# Editing a nanobody against archaeal SRP19

The starting design is a nanobody (VHH) modelled against a mostly helical surface of the archaeal signal recognition particle 19 kDa protein (SRP19). All structures and outcomes here come from computational prediction, and none is measured experimentally.

Target sequence: MPDKSKIVIWPIYFDAARSRDEGRMVSREYAINEPNLDMIITASIKSGLKPEIEREKKHPKTWHKPEAAGRILVAKKGSKSATLKKIAGSLKMKYKKQATGKRG

Starting nanobody: QVQLVQSGGGLVQAGGSLRLSCAASVRMSNIFIMGWYRQAPGKQRELVADISYDGGLDYADSGKGRFTISRDNAKNTVYLQMNRLKPEDTAVYYCHAYIDTRPVEEAWGQGTQVTVSS

Folding the sequences together gives this model.
């Protein structure tokens, strides 16, 4: 396997409402509410990555939820865990003040 | 191919103001992030300010409090208002955008010189 293989990143990796068994891959401290593809695309760009976008791909644990479709592929920056943490940091900085209450 | 057409810039005395404009050849709804970078002689190109698809703003510390980024979706245009300019703001300023294409593509404007004299 090439040392520079890309990793697949799904929005559910950062979902505060999911357990790790349900697909979350960062601690809840670094997770956000209702992550979507555009959020992780933007966060990956802000983290200095160059995402390849696959909007039609479906994760096995979310295949029944069309709104959760899509993934990105990025080159690893160190380990997969380090790459996810970098993206999660960008997400948290941008969306840490985002309220989930629409009528507020 | 996405085009970013810059206008504005020039020579200004320290303490003065300039407004940079950048018009995109695509709708703002097709842009993830659009904004401004600058490059001074002998330095790396650095972020100045940008605006994300959802309206989120990001400012580099060097211009925070003095620079304001805004957009006009009807004109597909982003503006950078630069106030209280200092000689260290002298640089070539580049409009930049990440475009919602497959794959995501970057577009750069041609650059405009901003020179701040003391």
């Amino acid at each position: 396997m090439p040392d520079k293989s890309k990793i697949v990143i799904w929005p559910i990796y950062f979902d505060a409402a999911r357990s790790r068994d349900e697909g979350r891959m960062v601690s809840r401290e670094y997770a956000i509410n209702e992550p979507n593809l555009d959020m992780i695309i933007t966060a990956s760009i802000k983290s200095g990555l160059k995402p390849e976008i696959e909007r039609e791909k479906k994760h096995p644990k979310t295949w029944h939820k069309p709104e959760a479709a899509g993934r990105i592929l990025v080159a690893k920056k160190g380990s997969k865990s380090a790459t996810l943490k970098k993206i999660a940091g960008s997400l948290k900085m941008k969306y840490k003040k985002q309220a989930t209450g629409k009528r507020g | 191919q996405v085009q970013l057409v810059q206008s504005g810039g020039g020579l200004v005395q320290a303490g003065g103001s300039l407004r940079l404009s950048c018009a995109a050849s695509v709708r703002m709804s097709n842009i993830f992030i659009m904004g401004w970078y600058r490059q001074a002689p002998g330095k790396q190109r650095e972020l100045v300010a940008d605006i994300s698809y959802d309206g989120g703003l990001d400012y580099a510390d060097s211009g925070k409090g003095r620079f304001t980024i805004s957009r006009d979706n009807a004109k597909n245009t982003v503006y950078l208002q630069m106030n209280r300019l200092k000689p260290e703001d002298t640089a070539v300023y580049y409009c930049h955008a990440y475009i919602d294409t497959r794959p995501v593509e970057e577009a750069w404007g041609q650059g405009t010189q901003v020179t701040v004299s003391s």

Numbering is sequential along each chain and follows no antibody scheme. In the binder's CDR1, Phe32 and Ile33 cover target Ile41, Thr42, Ile45, Lys46 and Ile53. In CDR2, Asp50 and Asp58 pair with target Lys46, Ser52 and Asp54 engage target Lys94, and Tyr53 rests against target Asp38. In CDR3, Tyr98 and Val104 meet target isoleucines, while Asp100 and Arg102 lie by target Arg55.

Each step edits the best design so far and is compared with it. Residues belong to the binder unless identified as the target's.

## Step 1

The edits are arginine in place of Ile33, leucine in place of Gly56 and serine in place of Tyr98. Ile33 touches target Thr42, Ile45 and Lys46, Gly56 grazes target Lys94, and Tyr98 meets target Ile45. The variant shows much poorer predicted binding and cannot be placed reliably. Arginine may suit neither the nonpolar patch nor the nearby lysine, though the edits cannot be separated.

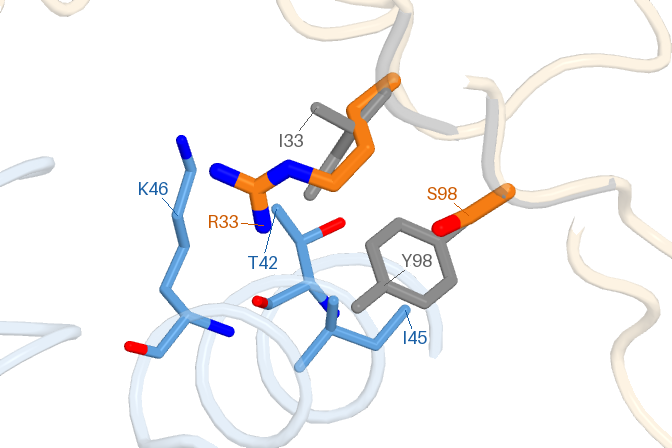
Arginine at 33 and serine at 98 near target Thr42, Ile45 and Lys46, overlaid on the earlier pose, with old side chains gray, new ones orange and target residues blue. Throughout, dashed lines are the polar contacts of just the one model drawn; the text goes by what most predictions agree on, which may be fewer bonds.

## Step 2

This step puts arginine in place of Asp50, phenylalanine in place of Tyr53 and glutamine in place of Asp54. The aspartates pair with target Lys46 and Lys94 respectively, and Tyr53 touches target Asp38. Following these edits, the modelled complex is far less stable, with no dependable arrangement. Losing both acids beside lysines is a plausible cause.

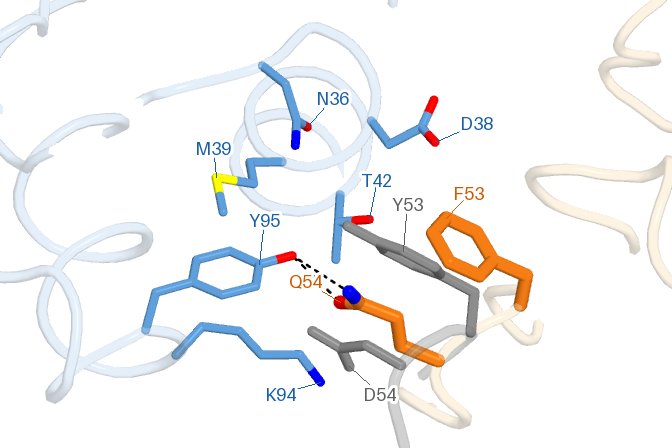
Phenylalanine at 53 and glutamine at 54 with target Asp38, Lys94 and Tyr95.

## Step 3

The edit is leucine in place of Phe32, whose ring lies against target Ile41 and Ile53. Set against the best design so far, the variant is a stronger predicted binder and is carried forward. Leucine keeps both contacts and adds target Ile45, suggesting that its branched chain fits better among the isoleucines. Arg102 also loses its close approach to the like-charged target Arg55, although the Asp54 salt bridge lapses.

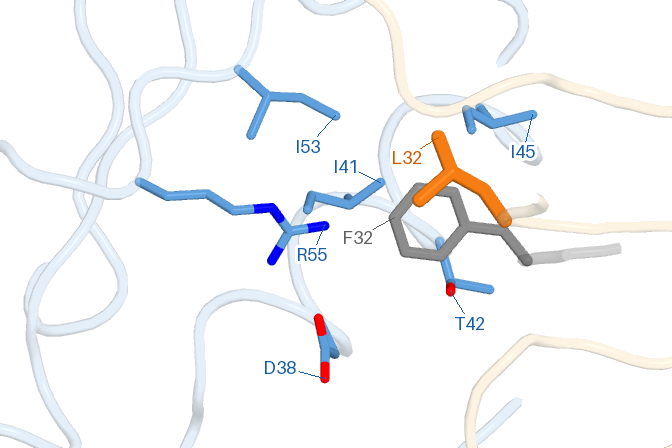
Leucine at 32 among target Ile41, Ile45 and Ile53.

## Step 4

The edits are isoleucine in place of Asp50, threonine in place of Tyr53 and proline in place of Asp100. The old residues meet target Lys46, Asp38 and Arg55 respectively, the aspartates through salt bridges. The variant shows much poorer computed binding, and its position is uncertain. Lost charge pairing, the missing ring or a constrained CDR3 could each contribute.

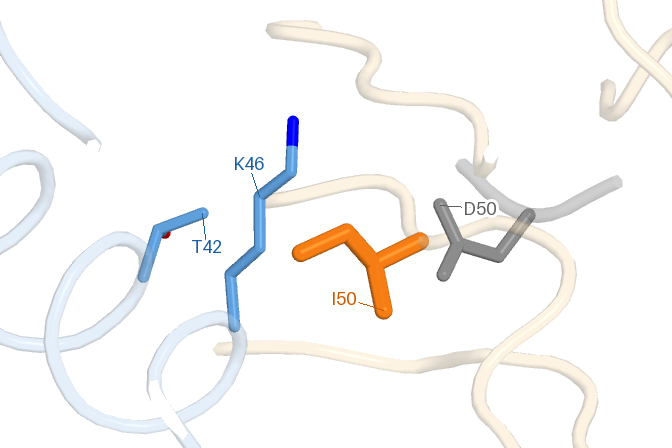
Isoleucine at 50 beside target Thr42 and Lys46.

## Step 5

This step puts serine in place of Gly56, which grazes target Lys94, and glutamate in place of Asp58, which pairs with target Lys46. Following these edits, the predicted complex is more stable, and both are kept. Glu58 preserves the salt bridge, while Ser56 lightly brushes target Lys94 and Tyr95. The longer acid may reach its partner more easily, but the contacts change too little to explain the gain.

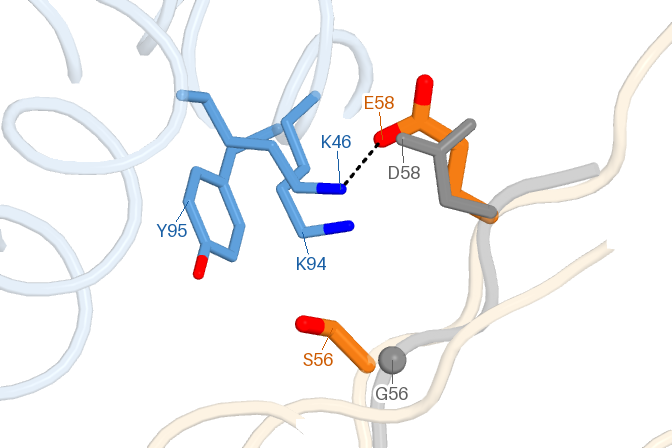
Glutamate at 58 and serine at 56 with target Lys46, Lys94 and Tyr95.

## Step 6

The edits are lysine in place of Asp50, a partner of target Lys46, and aspartate in place of Ser56, at the edge of target Lys94 and Tyr95. Relative to the best design so far, the variant is a far weaker predicted binder, with no reliable placement. Lysine facing lysine probably repels. Every replacement of Asp50 has removed its negative charge, though always alongside other edits.

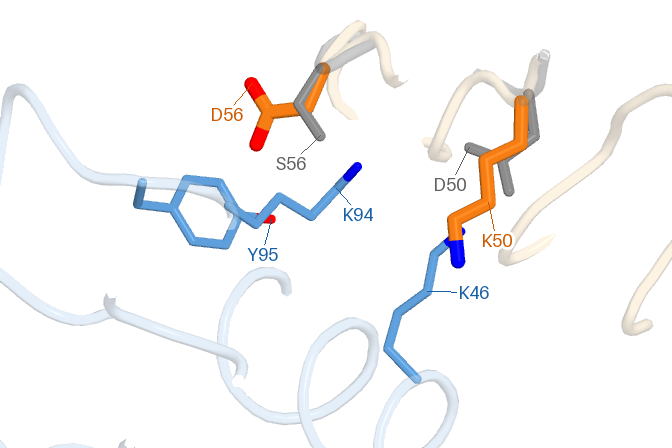
Aspartate at 56 and lysine at 50 near target Lys46, Lys94 and Tyr95, overlaid on the earlier pose.

## Step 7

This step puts valine in place of Ile33, which touches target Ile45, and isoleucine in place of Glu58, which pairs with target Lys46. The variant shows much poorer predicted binding and finds no convincing position. Valine offers less nonpolar surface and isoleucine cannot form a salt bridge, so either may matter.

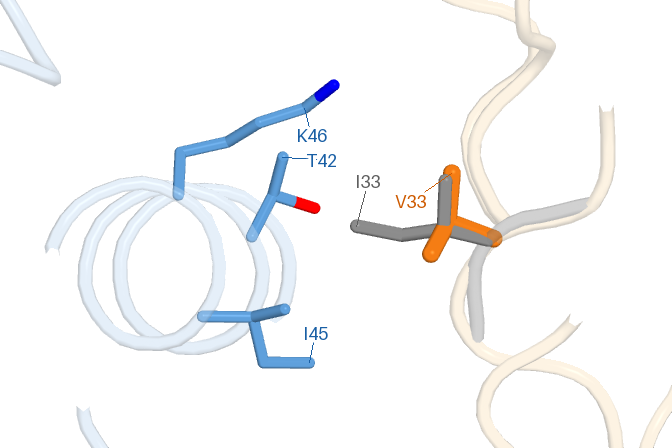
Valine at 33 near target Thr42, Ile45 and Lys46, overlaid on the earlier pose.

## Step 8

The edit is leucine in place of Val104, which rests on target Pro51. Following this edit, the modelled complex is less stable. Leucine additionally reaches target Ile45 and Ile53, but the nanobody moves and Leu32 loses those same residues. The longer side chain seems to displace existing packing instead of adding to it.

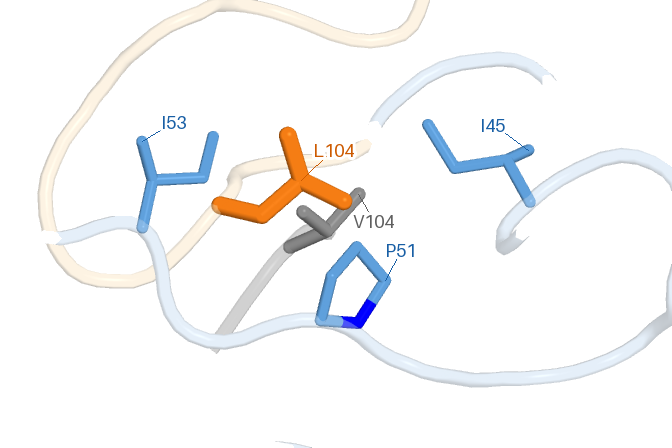
Leucine at 104 against target Ile45, Pro51 and Ile53.

## Step 9

The edits are asparagine in place of Leu32, which sits among the target isoleucines, and histidine in place of Arg102, which now pairs with target Glu52 and Glu54. Against the best design so far, the variant is a much weaker computed binder whose placement is unresolved. A polar amide likely suits the isoleucines poorly, and histidine lacks arginine's reach and dependable charge.

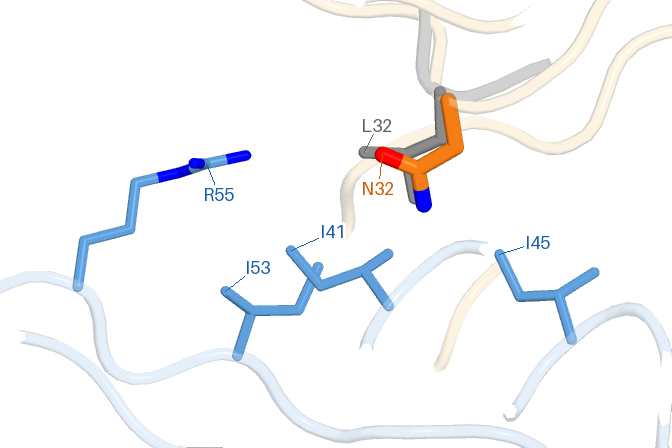
Asparagine at 32 near target Ile41, Ile45 and Ile53, overlaid on the earlier pose.

## Step 10

The edit is glutamate in place of Arg102, the partner of target Glu52 and Glu54. The variant shows much poorer predicted binding. The nanobody repositions, and Glu102 keeps no consistent contact with the target. This single edit isolates position 102 and suggests that the acidic strand favors a long, positively charged side chain.

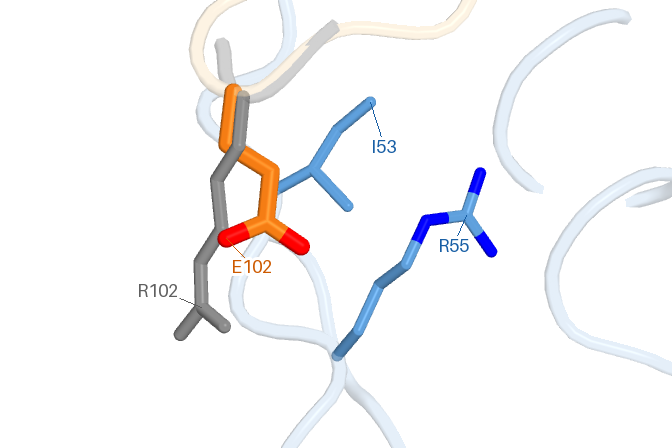
Glutamate at 102 with target Ile53 and Arg55, the old binder overlaid on the new pose.

## Step 11

The edit is proline in place of Tyr98, which leans on target Ile45. Following this edit, the predicted complex is far less stable, and no trustworthy arrangement emerges. Proline restricts the backbone and lacks an amide hydrogen, so it may distort the base of CDR3. The result need not mean that the ring itself is required.

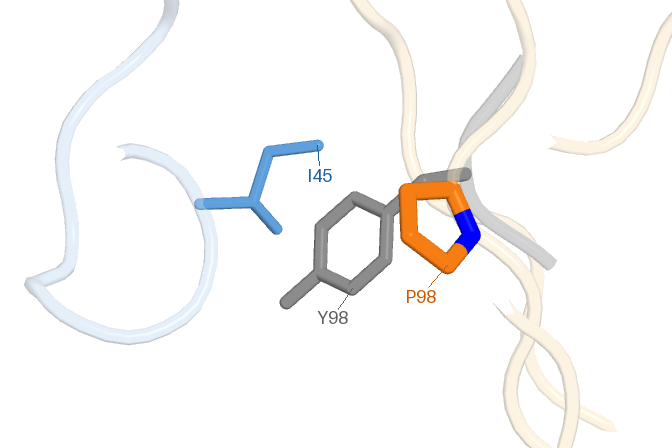
Proline at 98 beside target Ile45.

## Step 12

This step puts phenylalanine in place of Leu32, among the target isoleucines, and asparagine in place of Ser56, which skims target Lys94 and Tyr95. Compared with the best design so far, the variant is a far weaker predicted binder. Phe32 touches the same isoleucines, and Asn56 gains a hydrogen bond to the backbone of target Lys94, while Val104 trades target Pro51 for Ile53. The direction agrees with step 3, but the contacts do not explain so large a loss.

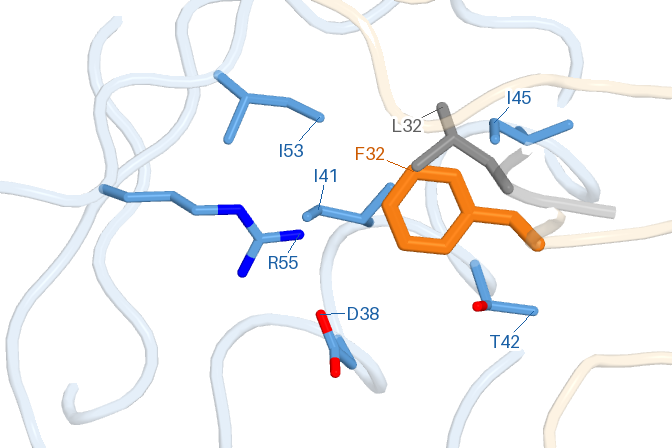
Phenylalanine at 32 among target Ile41, Ile45 and Ile53.

## Step 13

The edits are glutamate in place of Leu57, asparagine in place of Tyr98 and tyrosine in place of Pro103. Leu57 grazes target Lys94, Tyr98 meets target Ile45, and Pro103 lightly touches target Lys50, Pro51 and Glu52. The variant shows better predicted binding, and all three edits are carried forward.

The nanobody settles differently: Tyr103 lies against target Glu52, Asn98 still touches target Ile45, and Glu57 has no lasting contact. New hydrogen bonds join Tyr53 to the backbone of target Met39, Ser56 to target Lys94, and the backbone of Arg102 to that of target Ile53. These may outweigh Leu32's loss of target Ile45 and Ile53, but no single edit can be credited.

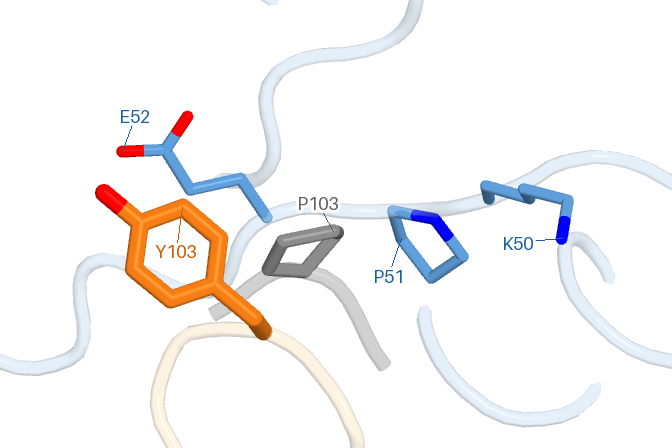
Tyrosine at 103 beside target Lys50, Pro51 and Glu52.

## Step 14

This step puts alanine in place of Ser56, tyrosine in place of Glu58 and aspartate in place of Arg102. The old residues engage target Lys94, Lys46 and the Glu52–Glu54 strand respectively. Following these edits, the computed complex is much less stable and has no well-defined arrangement. Each edit removes a polar partner, and an acid at 102 probably faces repulsion, as in step 10.

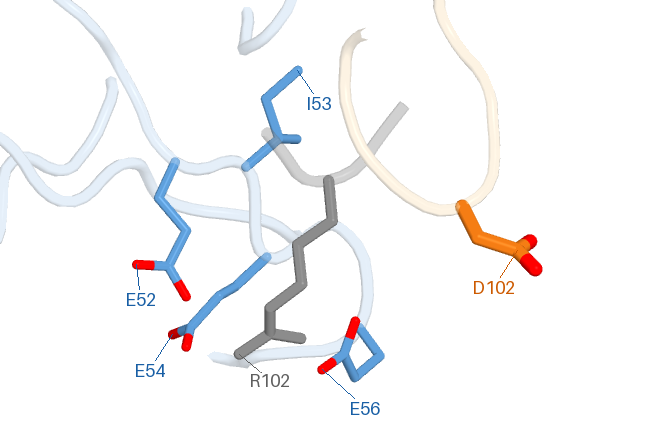
Aspartate at 102 near target Glu52, Ile53 and Glu54, overlaid on the earlier pose.

## Step 15

The edits are serine in place of Leu32, serine in place of Glu58 and isoleucine in place of Val104. Leu32 touches target Ile41, Glu58 pairs with target Lys46, and Val104 covers target Ile45, Pro51 and Ile53. Set against the best design so far, the variant is a far weaker predicted binder. Ile104 keeps valine's contacts, but both serines only skim the target. The lost packing and charge pair likely outweigh a new salt bridge from Glu106 to target Lys50.

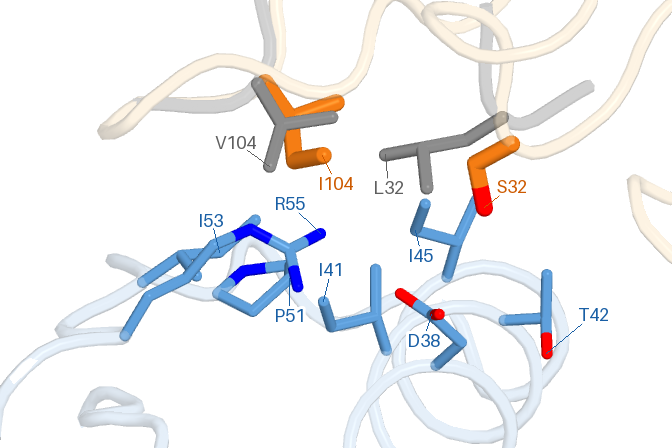
Isoleucine at 104 and serine at 32 with target Ile41, Ile45, Pro51 and Ile53.

## Step 16

This step puts tyrosine in place of Leu32, tryptophan in place of Tyr53 and phenylalanine in place of Thr101. Leu32 meets target Ile41, Tyr53 engages target Asp38, Met39 and Thr42, and Thr101 grazes target Ile53. The variant shows much poorer modelled binding. Tyr32 and Trp53 pack broadly and hydrogen-bond to target Arg55 and Thr42 respectively, while Phe101 finds no stable partner. Arg102, however, loses target Glu52 and its backbone bond to target Ile53, suggesting that the added bulk unseats CDR3.

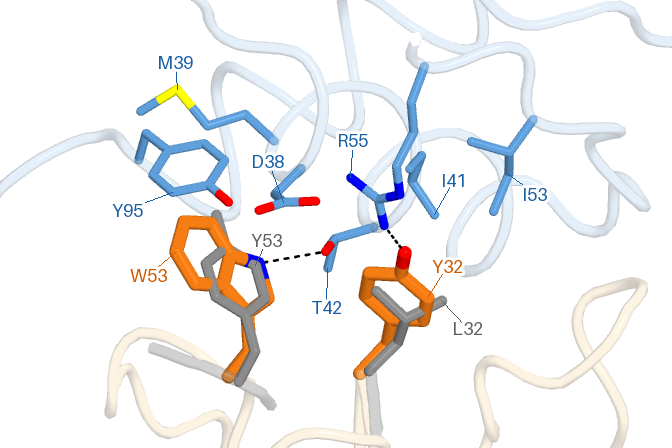
Tryptophan at 53 and tyrosine at 32 with target Asp38, Met39, Ile41, Thr42 and Arg55.

## Step 17

The edits are glycine in place of Tyr53, which engages target Asp38, Met39 and Thr42, and isoleucine in place of Thr101, which grazes target Ile53. Following these edits, the predicted complex is less stable. Neither new residue holds a contact, and the nanobody moves. Leu32 regains target Ile45 and Ile53, but Arg102 again loses target Glu52 and its backbone bond. Removing the ring may deprive CDR2 of a support.

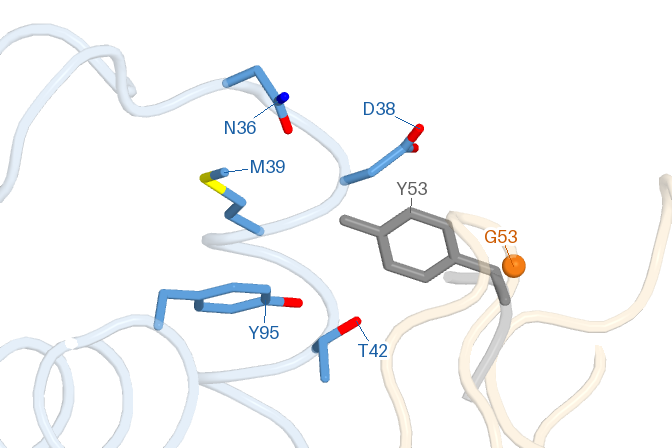
Glycine at 53 near target Asp38, Met39 and Thr42.

## Step 18

This step puts tyrosine in place of Asn98, tyrosine in place of Asp100 and proline in place of Tyr103. Asn98 touches target Ile45, Asp100 pairs with target Arg55 while lying near the like-charged target Asp38, and Tyr103 rests on target Glu52. Against the best design so far, the variant is a much weaker predicted binder. In an altered orientation, Tyr98, Tyr100 and Pro103 touch target Ile45, Ile53 and Lys50 respectively. Losing the Asp100 salt bridge and the Arg102 backbone bond may account for the decline.

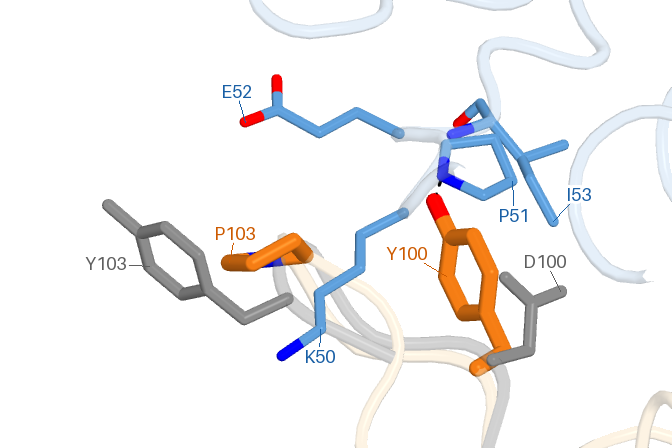
Tyrosine at 100 and proline at 103 with target Lys50, Pro51, Glu52 and Ile53, the old binder overlaid on the new pose.

## The final design

The best design overall comes from step 13 and carries Leu32, Ser56, Glu57, Glu58, Asn98 and Tyr103. It is predicted to bind far better than the start, with a confidently modelled interface.

Final nanobody: QVQLVQSGGGLVQAGGSLRLSCAASVRMSNILIMGWYRQAPGKQRELVADISYDGSEEYADSGKGRFTISRDNAKNTVYLQMNRLKPEDTAVYYCHANIDTRYVEEAWGQGTQVTVSS

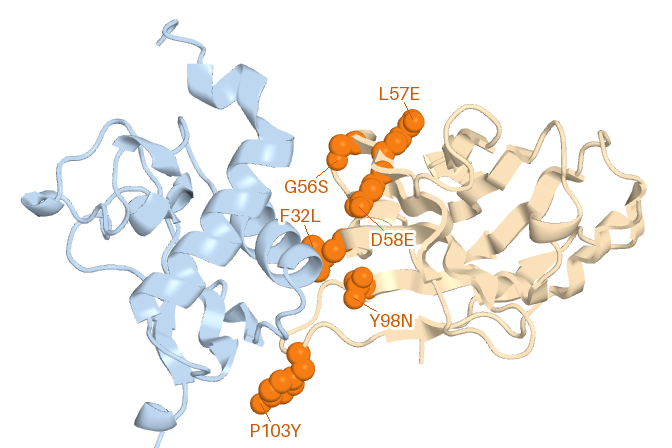
The final complex, with the target pale blue, the binder pale orange and side chains that differ from the start as orange spheres.

## What this target wants from a binder

The predictions favor medium-sized aliphatic side chains over target Ile41, Ile45, Pro51 and Ile53, supplied by Leu32, Ile33 and Val104. Around this patch they favor complementary charges: Asp50 and Glu58 for target Lys46, Asp54 for target Lys94, Asp100 for target Arg55, and Arg102 for target Glu52 and Glu54. Ser52 and Ser56 offer small hydrogen-bonding groups to target Lys94, Tyr53 lies along target Asp38, Met39 and Thr42, and the best design's CDR3 meets the target strand through Tyr103 and the Arg102 backbone.

Single edits argue against phenylalanine at 32, proline at 98, glutamate at 102 and leucine at 104. Combined edits, less decisively, argue against removing the acids, placing polar residues at 32, and enlarging or removing the ring at 53. Extra contacts alone are a poor guide: the predictions favor side chains that fit while leaving their neighbors' packing and charge pairs intact.